User: The target is selenoprotein M from Delphacidae, and a small helical minibinder is being changed to hold it better.
Target sequence: MCNQLKYLIFFSLIVNALADIEMEEKLTPFRAEIQSCRGCALNRLPEIKSFIYDDLPKYADVTFKPIPGANPDLVLFNSEDTEIKRIDLKPLNKKQCNDLLASYGYKIKETIDEFSGQKHEL
Starting binder sequence: EIEDLSNEELEELLKEFEYIFEEKFRKKMEELYRNGNGSPEEYIFYAFPYYAFEILKKKFKRLLKSKVRNRRALIKILKLFIALIALVN

A model of the two together, with the target as the first chain:
């Protein structure tokens, strides 16, 4: 029996599995950020302005990045800080913005137990 | 099964796999040395699982820090640890 054939098979399987895991990791949301201007265009979107100013500070793990002239977007990054998804918030109301964050597992601080980090759903 | 484990427990499991892999790898390298230094192909072949294990260990730790636990990827990595240990055994 050829030991080199056995090694070649294991090598091929491992290389394929490494590539699959790399793809899985690159597509996994690691960090969320709300990007928007602070005023101008946002003043014309009162539901989203309320979400950013009143609701967003209640989240433990979502940051706000002010960008002059920018429309409000939810931006998801992978663990390599590469943008993997960008969602336009303009057509959403305040409830929909909060529901959107919840769909990615982000919760308001009083519902998050940082100490317990052992949540099954997450 | 993996859903029942905390990140701390998964990190302890990683340490157990790391210990087993490193011991088996060391023993295999000693075996190759004792048998007349092994062929260059054999040393290169076993260098691959060594570096693959290091890469997977880093990815495993990073996946544990993600906001949403990627159970599929974590299970795949654990199965690969078993395969890499078997390869160097």
């Amino acid at each position: 029996m050829c030991n080199q054939l056995k090694y070649l098979i294991f090598f091929s399987l491992i290389v394929n599995a490494l590539a699959d895991i790399e793809m899985e990791e690159k597509l996994t949301p690691f960090r969320a950020e709300i990007q928007s201007c602070r005023g101008c265009a946002l003043n014309r979107l009162p539901e989203i302005k309320s979400f950013i100013y009143d609701d967003l500070p209640k989240y433990a793990d979502v940051t706000f990045k002010p960008i002059p002239g920018a429309n409000p977007d939810l931006v998801l990054f992978n663990s390599e800080d590469t943008e993997i998804k960008r969602i336009d918030l303009k057509p959403l109301n305040k409830k929909q913005c909060n529901d959107l964050l919840a769909s990615y597992g982000y919760k308001i601080k009083e519902t998050i137990d940082e100490f317990s980090g052992q949540k099954h759903e997450l | 099964e993996i859903e029942d484990l905390s990140n701390e427990e998964l990190e302890e499991l990683l340490k157990e796999f790391e210990y087993i892999f490193e011991e088996k790898f060391r023993k295999k390298m000693e075996e190759l040395y004792r048998n007349g230094n092994g062929s260059p192909e054999e040393y290169i072949f076993y260098a691959f699982p060594y570096y693959a294990f290091e890469i997977l260990k880093k990815k495993f730790k990073r996946l544990l820090k993600s906001k949403v636990r990627n159970r599929r990827a974590l299970i795949k990595i654990l199965k690969l640890f078993i395969a890499l240990i078997a390869l160097v055994n």
Every structure and every binding outcome here is computed; none has been measured in a laboratory. The first trial changes two residues on the binder's helix 2. Does F48Y/L56R reduce the binder's affinity for the target?

Reply: Yes, it is predicted to reduce it. In the parent, F48 packs against the target's F11, I14 and V15, and L56 sits on the target's L18. The model can't place either new side chain with confidence. Both mutations bring polarity to a greasy surface, which probably hurts, but the pair can't say which matters more. The parent stays as it is.

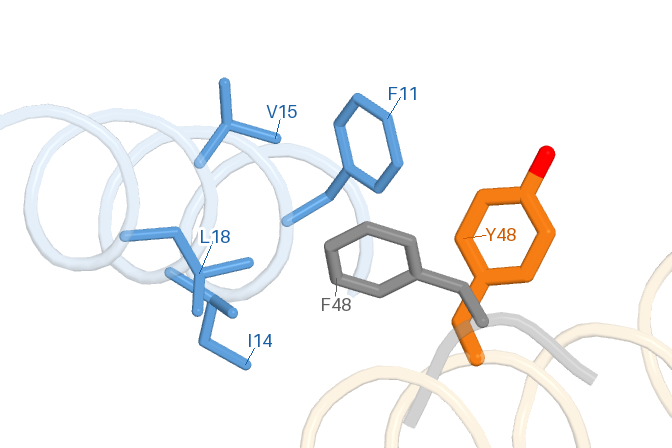
Close-up of F48Y laid onto the earlier design's pose, with the old side chain in gray, the new one in orange and the target's F11, I14, V15 and L18 in blue. Only one of the repeated predictions is pictured each time, with dashes for its possible hydrogen bonds; the text counts only contacts that most of the models share.

User: Now position 56 alone, with a large aromatic in place of leucine. What verdict would you give L56W for binding the target?

Reply: Unfavourable; predicted binding goes down. L56 rests on the target's L18, and W56 gets no reliable placement there. Tryptophan is greasy too, so lost hydrophobicity is not the obvious culprit. Size may be: W and the earlier R are both bulkier than leucine. The parent is kept.

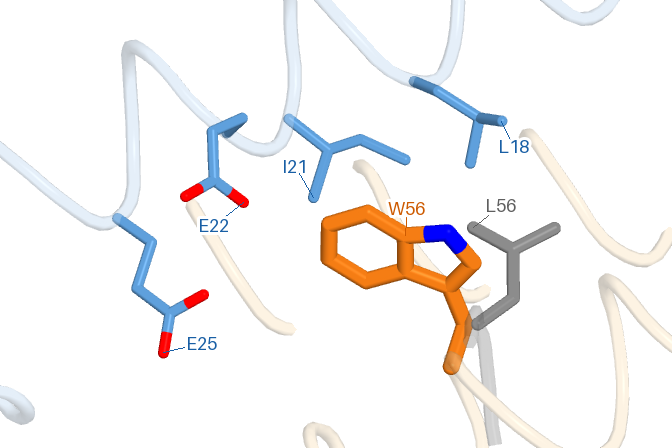
Close-up of L56W, with the target's L18, I21, E22 and E25.

User: I44 is also on helix 2, but has no steady contact with the target. How does I44A look for binding?

Reply: Poor: binding is predicted to deteriorate. The contacts don't explain it, since I44 has no lasting target contact to lose and A44 is not confidently placed. Alanine is much smaller, so the isoleucine may be supporting the binder's own fold, though that is only an inference. The parent remains unchanged.

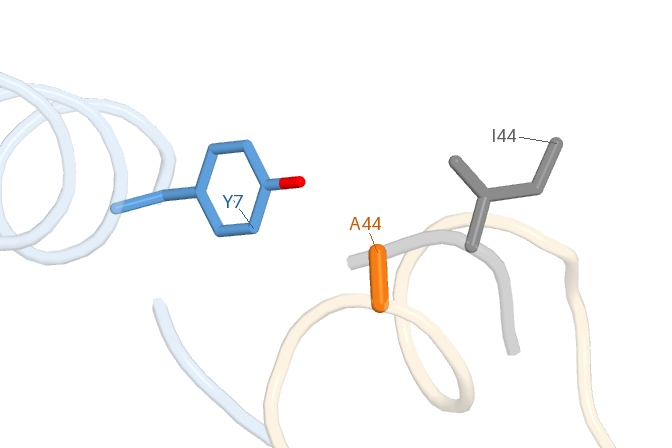
Close-up of I44A, with the target's Y7.

User: The next trial changes two neighbouring phenylalanines on helix 2. I'm curious, and would appreciate your insight, about whether F45I/F48Y leaves the target bound more firmly than the parent does.

Reply: No, less firmly, according to the prediction. F45 packs on the target's Y7, while F48 covers F11, I14 and V15. Neither replacement settles into a trustworthy position. I45 gives up an aromatic ring beside a tyrosine, and Y48 adds a hydroxyl facing greasy residues; either could be costly. F48Y has now appeared in two losing pairs but never alone, so its own effect is still unknown. The parent carries on.

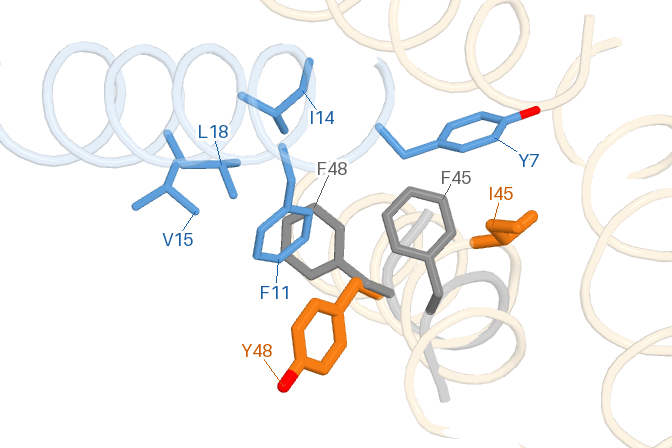
Close-up of F45I/F48Y, with the target's Y7, F11, I14, V15 and L18.

User: The next pair joins N7 on helix 1, which has no steady target contact, with K76 on helix 3, which does. Does N7S/K76M reduce the binder's affinity for the target?

Reply: No, it is predicted to leave it as is. K76 forms salt bridges with the target's D20 and E24 and packs on I21. M76 loses both salt bridges but still packs on D20 and I21, and S7 touches the target no more than N7 did. Methionine is long and greasy, so its packing may make up for the lost charge, though N7S could be masking a small effect. With no gain, the pair is not carried forward.

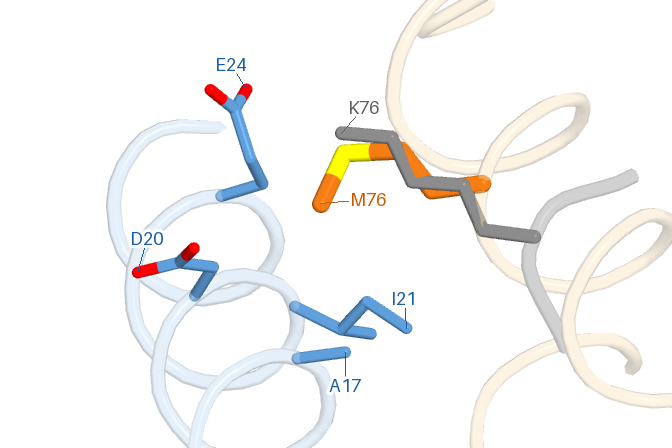
Close-up of K76M, with the target's A17, D20, I21 and E24.

User: Back to helix 2, where K59 lies near acidic target residues and L63 is one turn further along. What verdict would you give K59Y/L63I for binding the target?

Reply: Unfavourable; binding is expected to go down. K59 makes salt bridges with the target's E22 and E25, whereas L63 only brushes E25. Both new side chains are poorly defined in the model. Tyrosine has no positive charge to offer the two glutamates, which is a likely reason, but L63I may contribute as well. The parent holds its place.

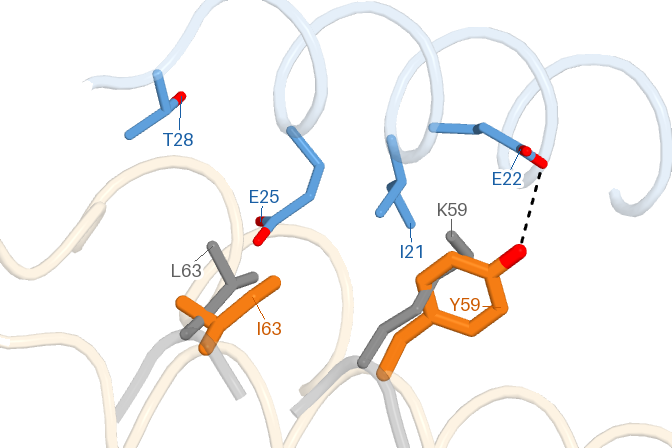
Close-up of K59Y/L63I, with the target's I21, E22, E25 and T28.

User: What if the charge at 59 is kept and only the side chain changes? How does K59R look for binding?

Reply: Unremarkable, with predicted binding unchanged. R59 keeps the salt bridges to the target's E22 and E25 and also packs on E22. Elsewhere, the binder's L63 gains contact with E25 and T28, and A73 with E24, while L84 loses its packing on I14. The likely lesson is that position 59 needs a positive charge, and either basic residue supplies it. The parent keeps its lysine.

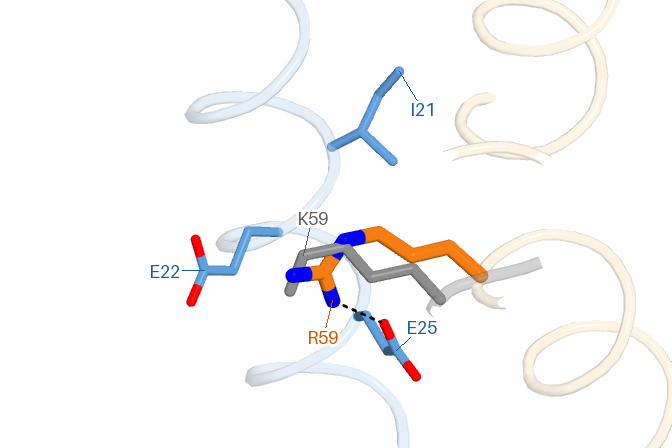
Close-up of K59R, with the target's I21, E22 and E25.

User: At K76, the charge can also be reversed. I'm curious, and would appreciate your insight, about whether K76E leaves the target bound more firmly than the parent does.

Reply: No, less firmly, by prediction. K76 bridges the target's D20 and E24 and packs on I21; E76 has no dependable pose. A negative side chain facing two acids should be repelled, which fits the drop. The parent is retained.

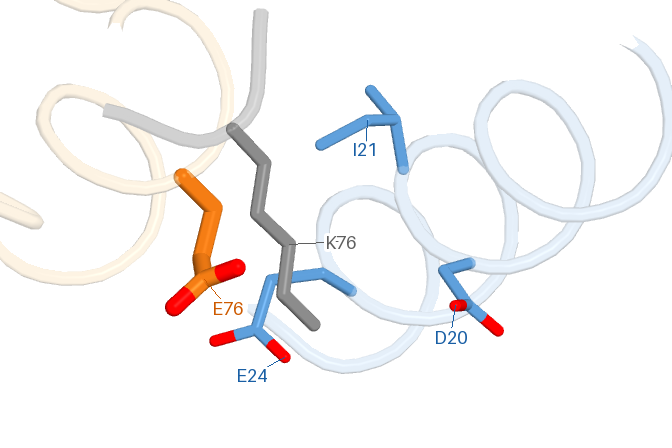
Close-up of K76E, with the target's D20, I21 and E24.

User: R72 sits one turn earlier on helix 3 and also faces E24. Does R72M reduce the binder's affinity for the target?

Reply: Yes, it is predicted to reduce it. R72 forms a salt bridge with the target's E24, and M72 can't be placed with confidence. Methionine is uncharged, so losing that ionic partner is the probable cost. The parent still has R72.

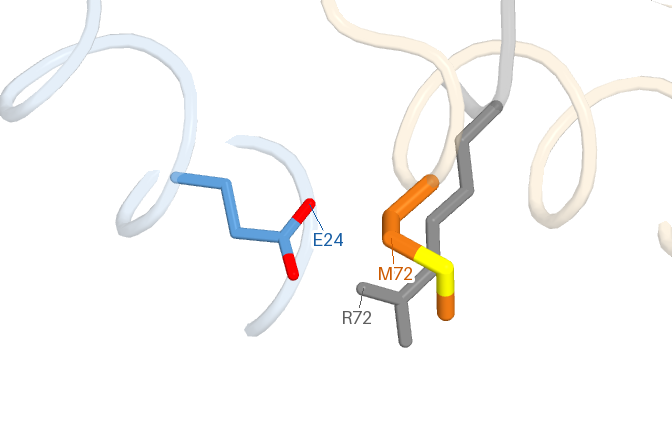
Close-up of R72M, with the target's E24.

User: E3 is in the loop at the binder's start, with no steady target contact. What verdict would you give E3A for binding the target?

Reply: Neutral; predicted binding is flat. E3 makes no lasting contact, so there is none to lose, and A3 has no well-defined position either. The glutamate's charge seems to matter little here. The mutation isn't adopted.

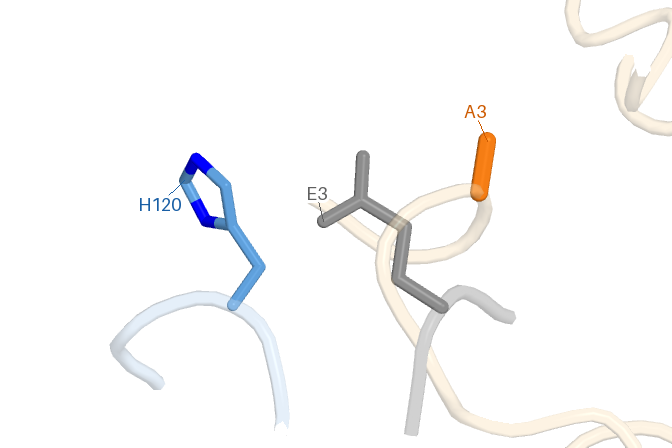
Close-up of E3A, with the target's H120.

User: A83 is on helix 3 and doesn't steadily touch the target. How does A83L look for binding?

Reply: Promising: binding is predicted to improve. L83 doesn't touch the target either, so any help must be indirect. Elsewhere in the binder, S66's side chain gains a hydrogen bond to the backbone of the target's F30, K76 packs on D20, and L80 packs on L18. The larger, greasier leucine may steady the binder itself, but the contacts can't prove that. A83L joins the parent.

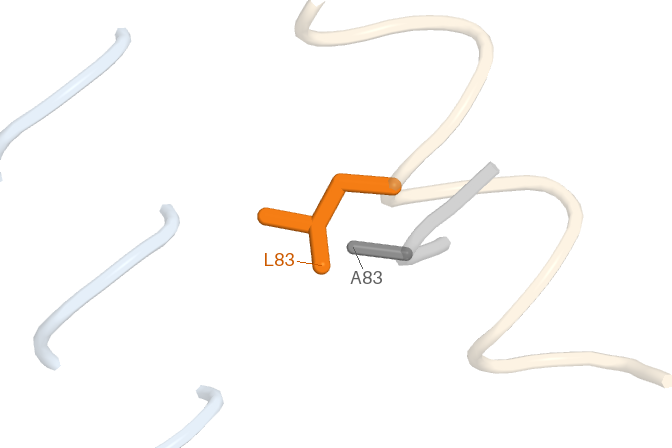
Close-up of A83L; no target residue is close enough to be drawn.

User: With L83 in place, K76 comes up again. I'm curious, and would appreciate your insight, about whether K76L leaves the target bound more firmly than the parent does.

Reply: No, less firmly, the model predicts. K76 now packs on the target's D20, I21 and E24 and has salt bridges to both acids. L76 finds no settled pose. Leucine lacks the charge and is shorter than lysine or methionine, which may be why it fares worse than the M76 pair did. The parent keeps K76.

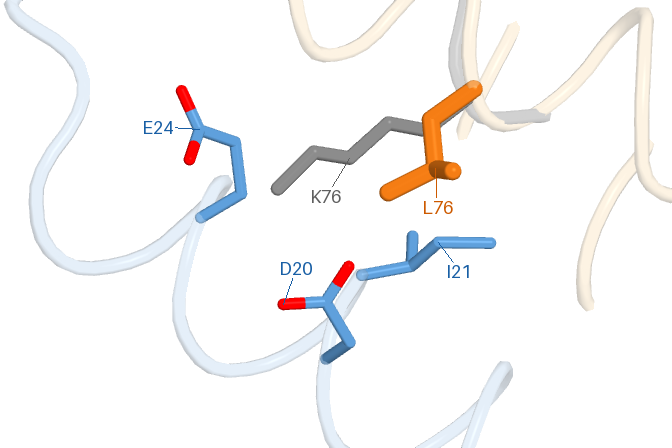
Close-up of K76L laid onto the earlier design's pose, with the target's D20, I21 and E24.

User: K67 is in the loop between helices 2 and 3. Does K67I reduce the binder's affinity for the target?

Reply: Yes, it is predicted to reduce it. K67 packs on the target's R31 and D61, and its backbone hydrogen-bonds to the backbone of F30. I67 keeps only the packing on D61, and neighbouring S66 loses its hydrogen bond to F30's backbone. A greasy side chain is probably a poor partner for an aspartate. K67 stays in the parent.

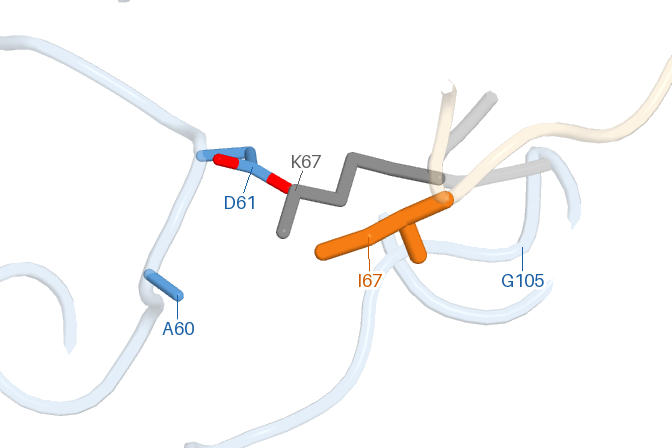
Close-up of K67I, with the old binder laid onto the new pose and the target's A60, D61 and G105.

User: K65, at the end of helix 2, lies close to F30. What verdict would you give K65E for binding the target?

Reply: Favourable; predicted binding goes up. The contacts don't show why: lysine and glutamate alike only graze the target's F30, and no other contact is seen to change. The swap reverses a charge, but what that charge acts on is unclear. K65E is carried forward.

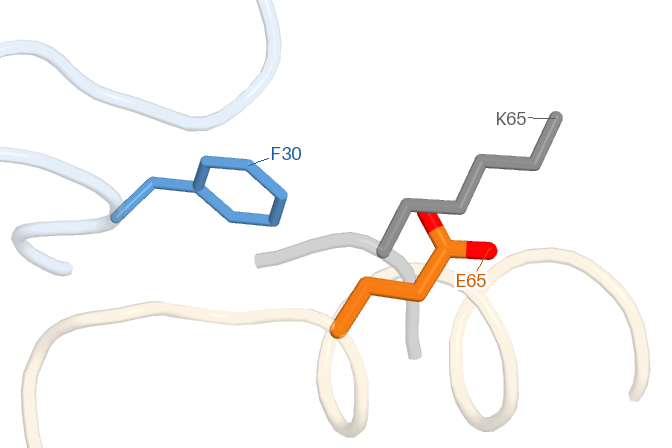
Close-up of K65E, with the target's F30.

User: The next pair combines P49 on helix 2, which has no steady target contact, with loop residue K67. How does P49F/K67S look for binding?

Reply: Promising: binding is predicted to improve. F49 now packs on the target's F10 and I14, where greasy contact makes sense. S67 gives up K67's salt bridge to D61, its backbone bond to F30 and its packing on R31 and Y106, but hydrogen-bonds to D61 and still packs on it. Elsewhere, E42 gains a hydrogen bond to Y7, K59 packs on E22, and V68 trades P29 for G105, while L56 loses L18 and I21. The two mutations arrive together, so the credit can't be divided. Both enter the parent.

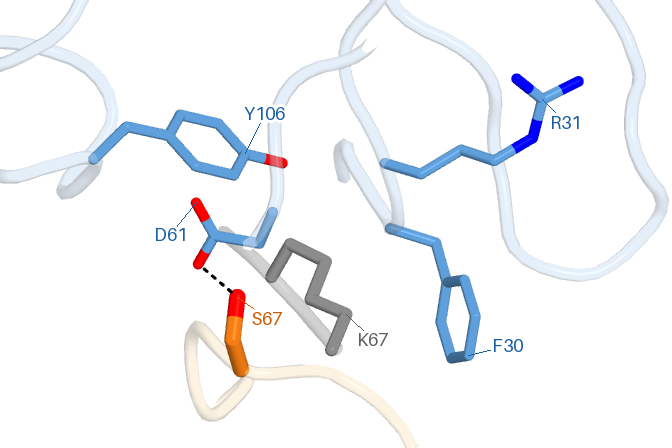
Close-up of K67S, with the target's F30, R31, D61 and Y106.

User: I2, in the loop at the binder's start, has no steady target contact. I'm curious, and would appreciate your insight, about whether I2V leaves the target bound more firmly than the parent does.

Reply: No, far less firmly, by prediction. The contacts don't account for so large a drop: neither residue touches the target steadily, L56 regains its packing on L18, and K59 loses its packing on E22. Valine is only slightly smaller than isoleucine, so the size of the effect deserves caution. The parent keeps I2.

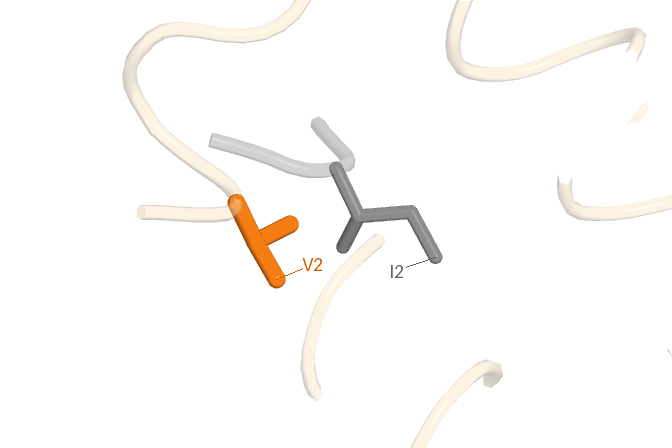
Close-up of I2V; no target residue is close enough to be drawn.

User: A86 is on helix 3, again without steady target contact. Does A86M reduce the binder's affinity for the target?

Reply: No, it is predicted to leave it as is. M86 makes no steady target contact either, so the added greasy bulk seems to gain nothing at the interface. The parent keeps A86.

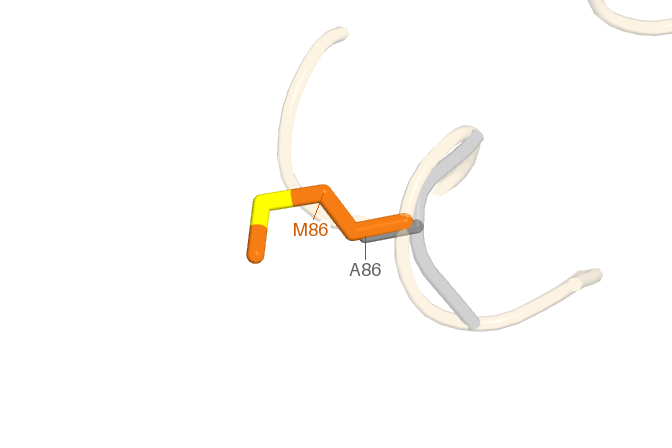
Close-up of A86M; no target residue is close enough to be drawn.

User: Now two adjacent residues near F30 both become hydrophobic: E65 at the end of helix 2 and S66 in the loop. What verdict would you give E65L/S66F for binding the target?

Reply: Strongly unfavourable; predicted binding goes down by a large margin. S66 packs on the target's F30 and its side chain hydrogen-bonds to F30's backbone, while E65 barely reaches F30. Neither new side chain is placed reliably. Phenylalanine's side chain can't form that hydrogen bond, a plausible part of the loss, but the share due to E65L is unknown. Neither mutation is kept.

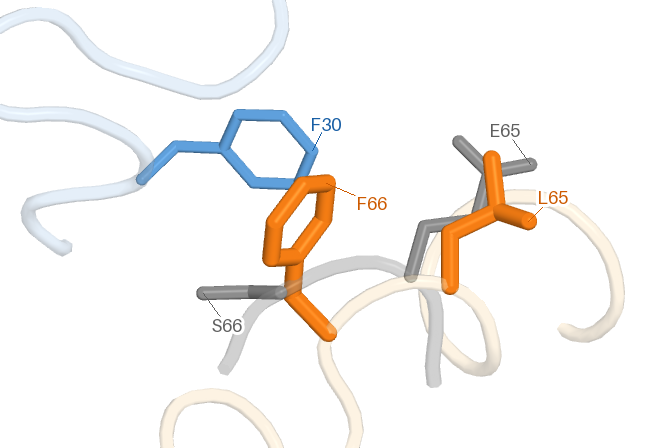
Close-up of E65L/S66F, with the target's F30.

User: Which design is the best overall, and what does it carry?

Reply: It is the parent as it now stands, with P49F, K65E, K67S and A83L, and it is predicted to bind far better than the start.
Final binder sequence: EIEDLSNEELEELLKEFEYIFEEKFRKKMEELYRNGNGSPEEYIFYAFFYYAFEILKKKFKRLLESSVRNRRALIKILKLFILLIALVN

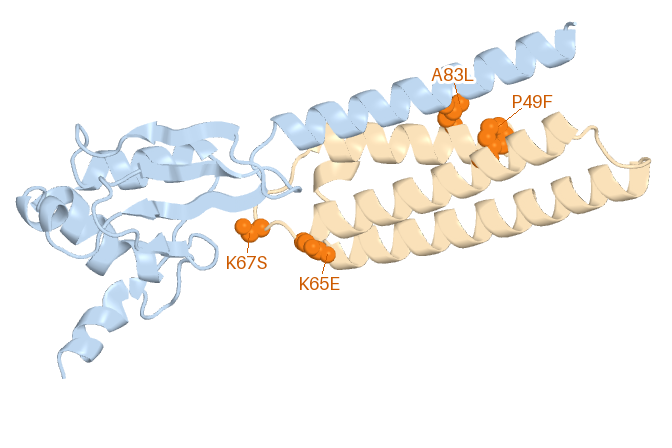
The whole final complex, with the target in pale blue, the binder in pale orange and the side chains that differ from the start as orange spheres.

User: So what does this target want from a binder?

Reply: The predictions favor three kinds of surface. The first is greasy. F45, F48 and F49 on helix 2, with L80, L84 and L87 on helix 3, cover the target's Y7, F10, F11, I14, A17 and L18. Phenylalanine looks right at 45 and 48, though changes there were tried only in pairs, and F49 arrived alongside K67S. Leucine is favored at 56, where W alone loses and R loses in a pair, even though the final model shows no firm contact there.

The second is positive, facing the target's acids. Position 59 appears to need K or R near E22 and E25. K76 suits D20 and E24: E and L both lose there, while M holds level alongside N7S. R72 is better than M beside E24.

The third is the loop, which favors small polar side chains: S66 for F30's backbone, S67 for D61 and N70 for T28. Avoid isoleucine at 67, and be wary of phenylalanine at 66, which was tested only with E65L.

Finally, residues away from the target still count. I2V and I44A are predicted to hurt, and A83L to help, without a direct contact to explain any of them. K65E also helps, for reasons the contacts leave open.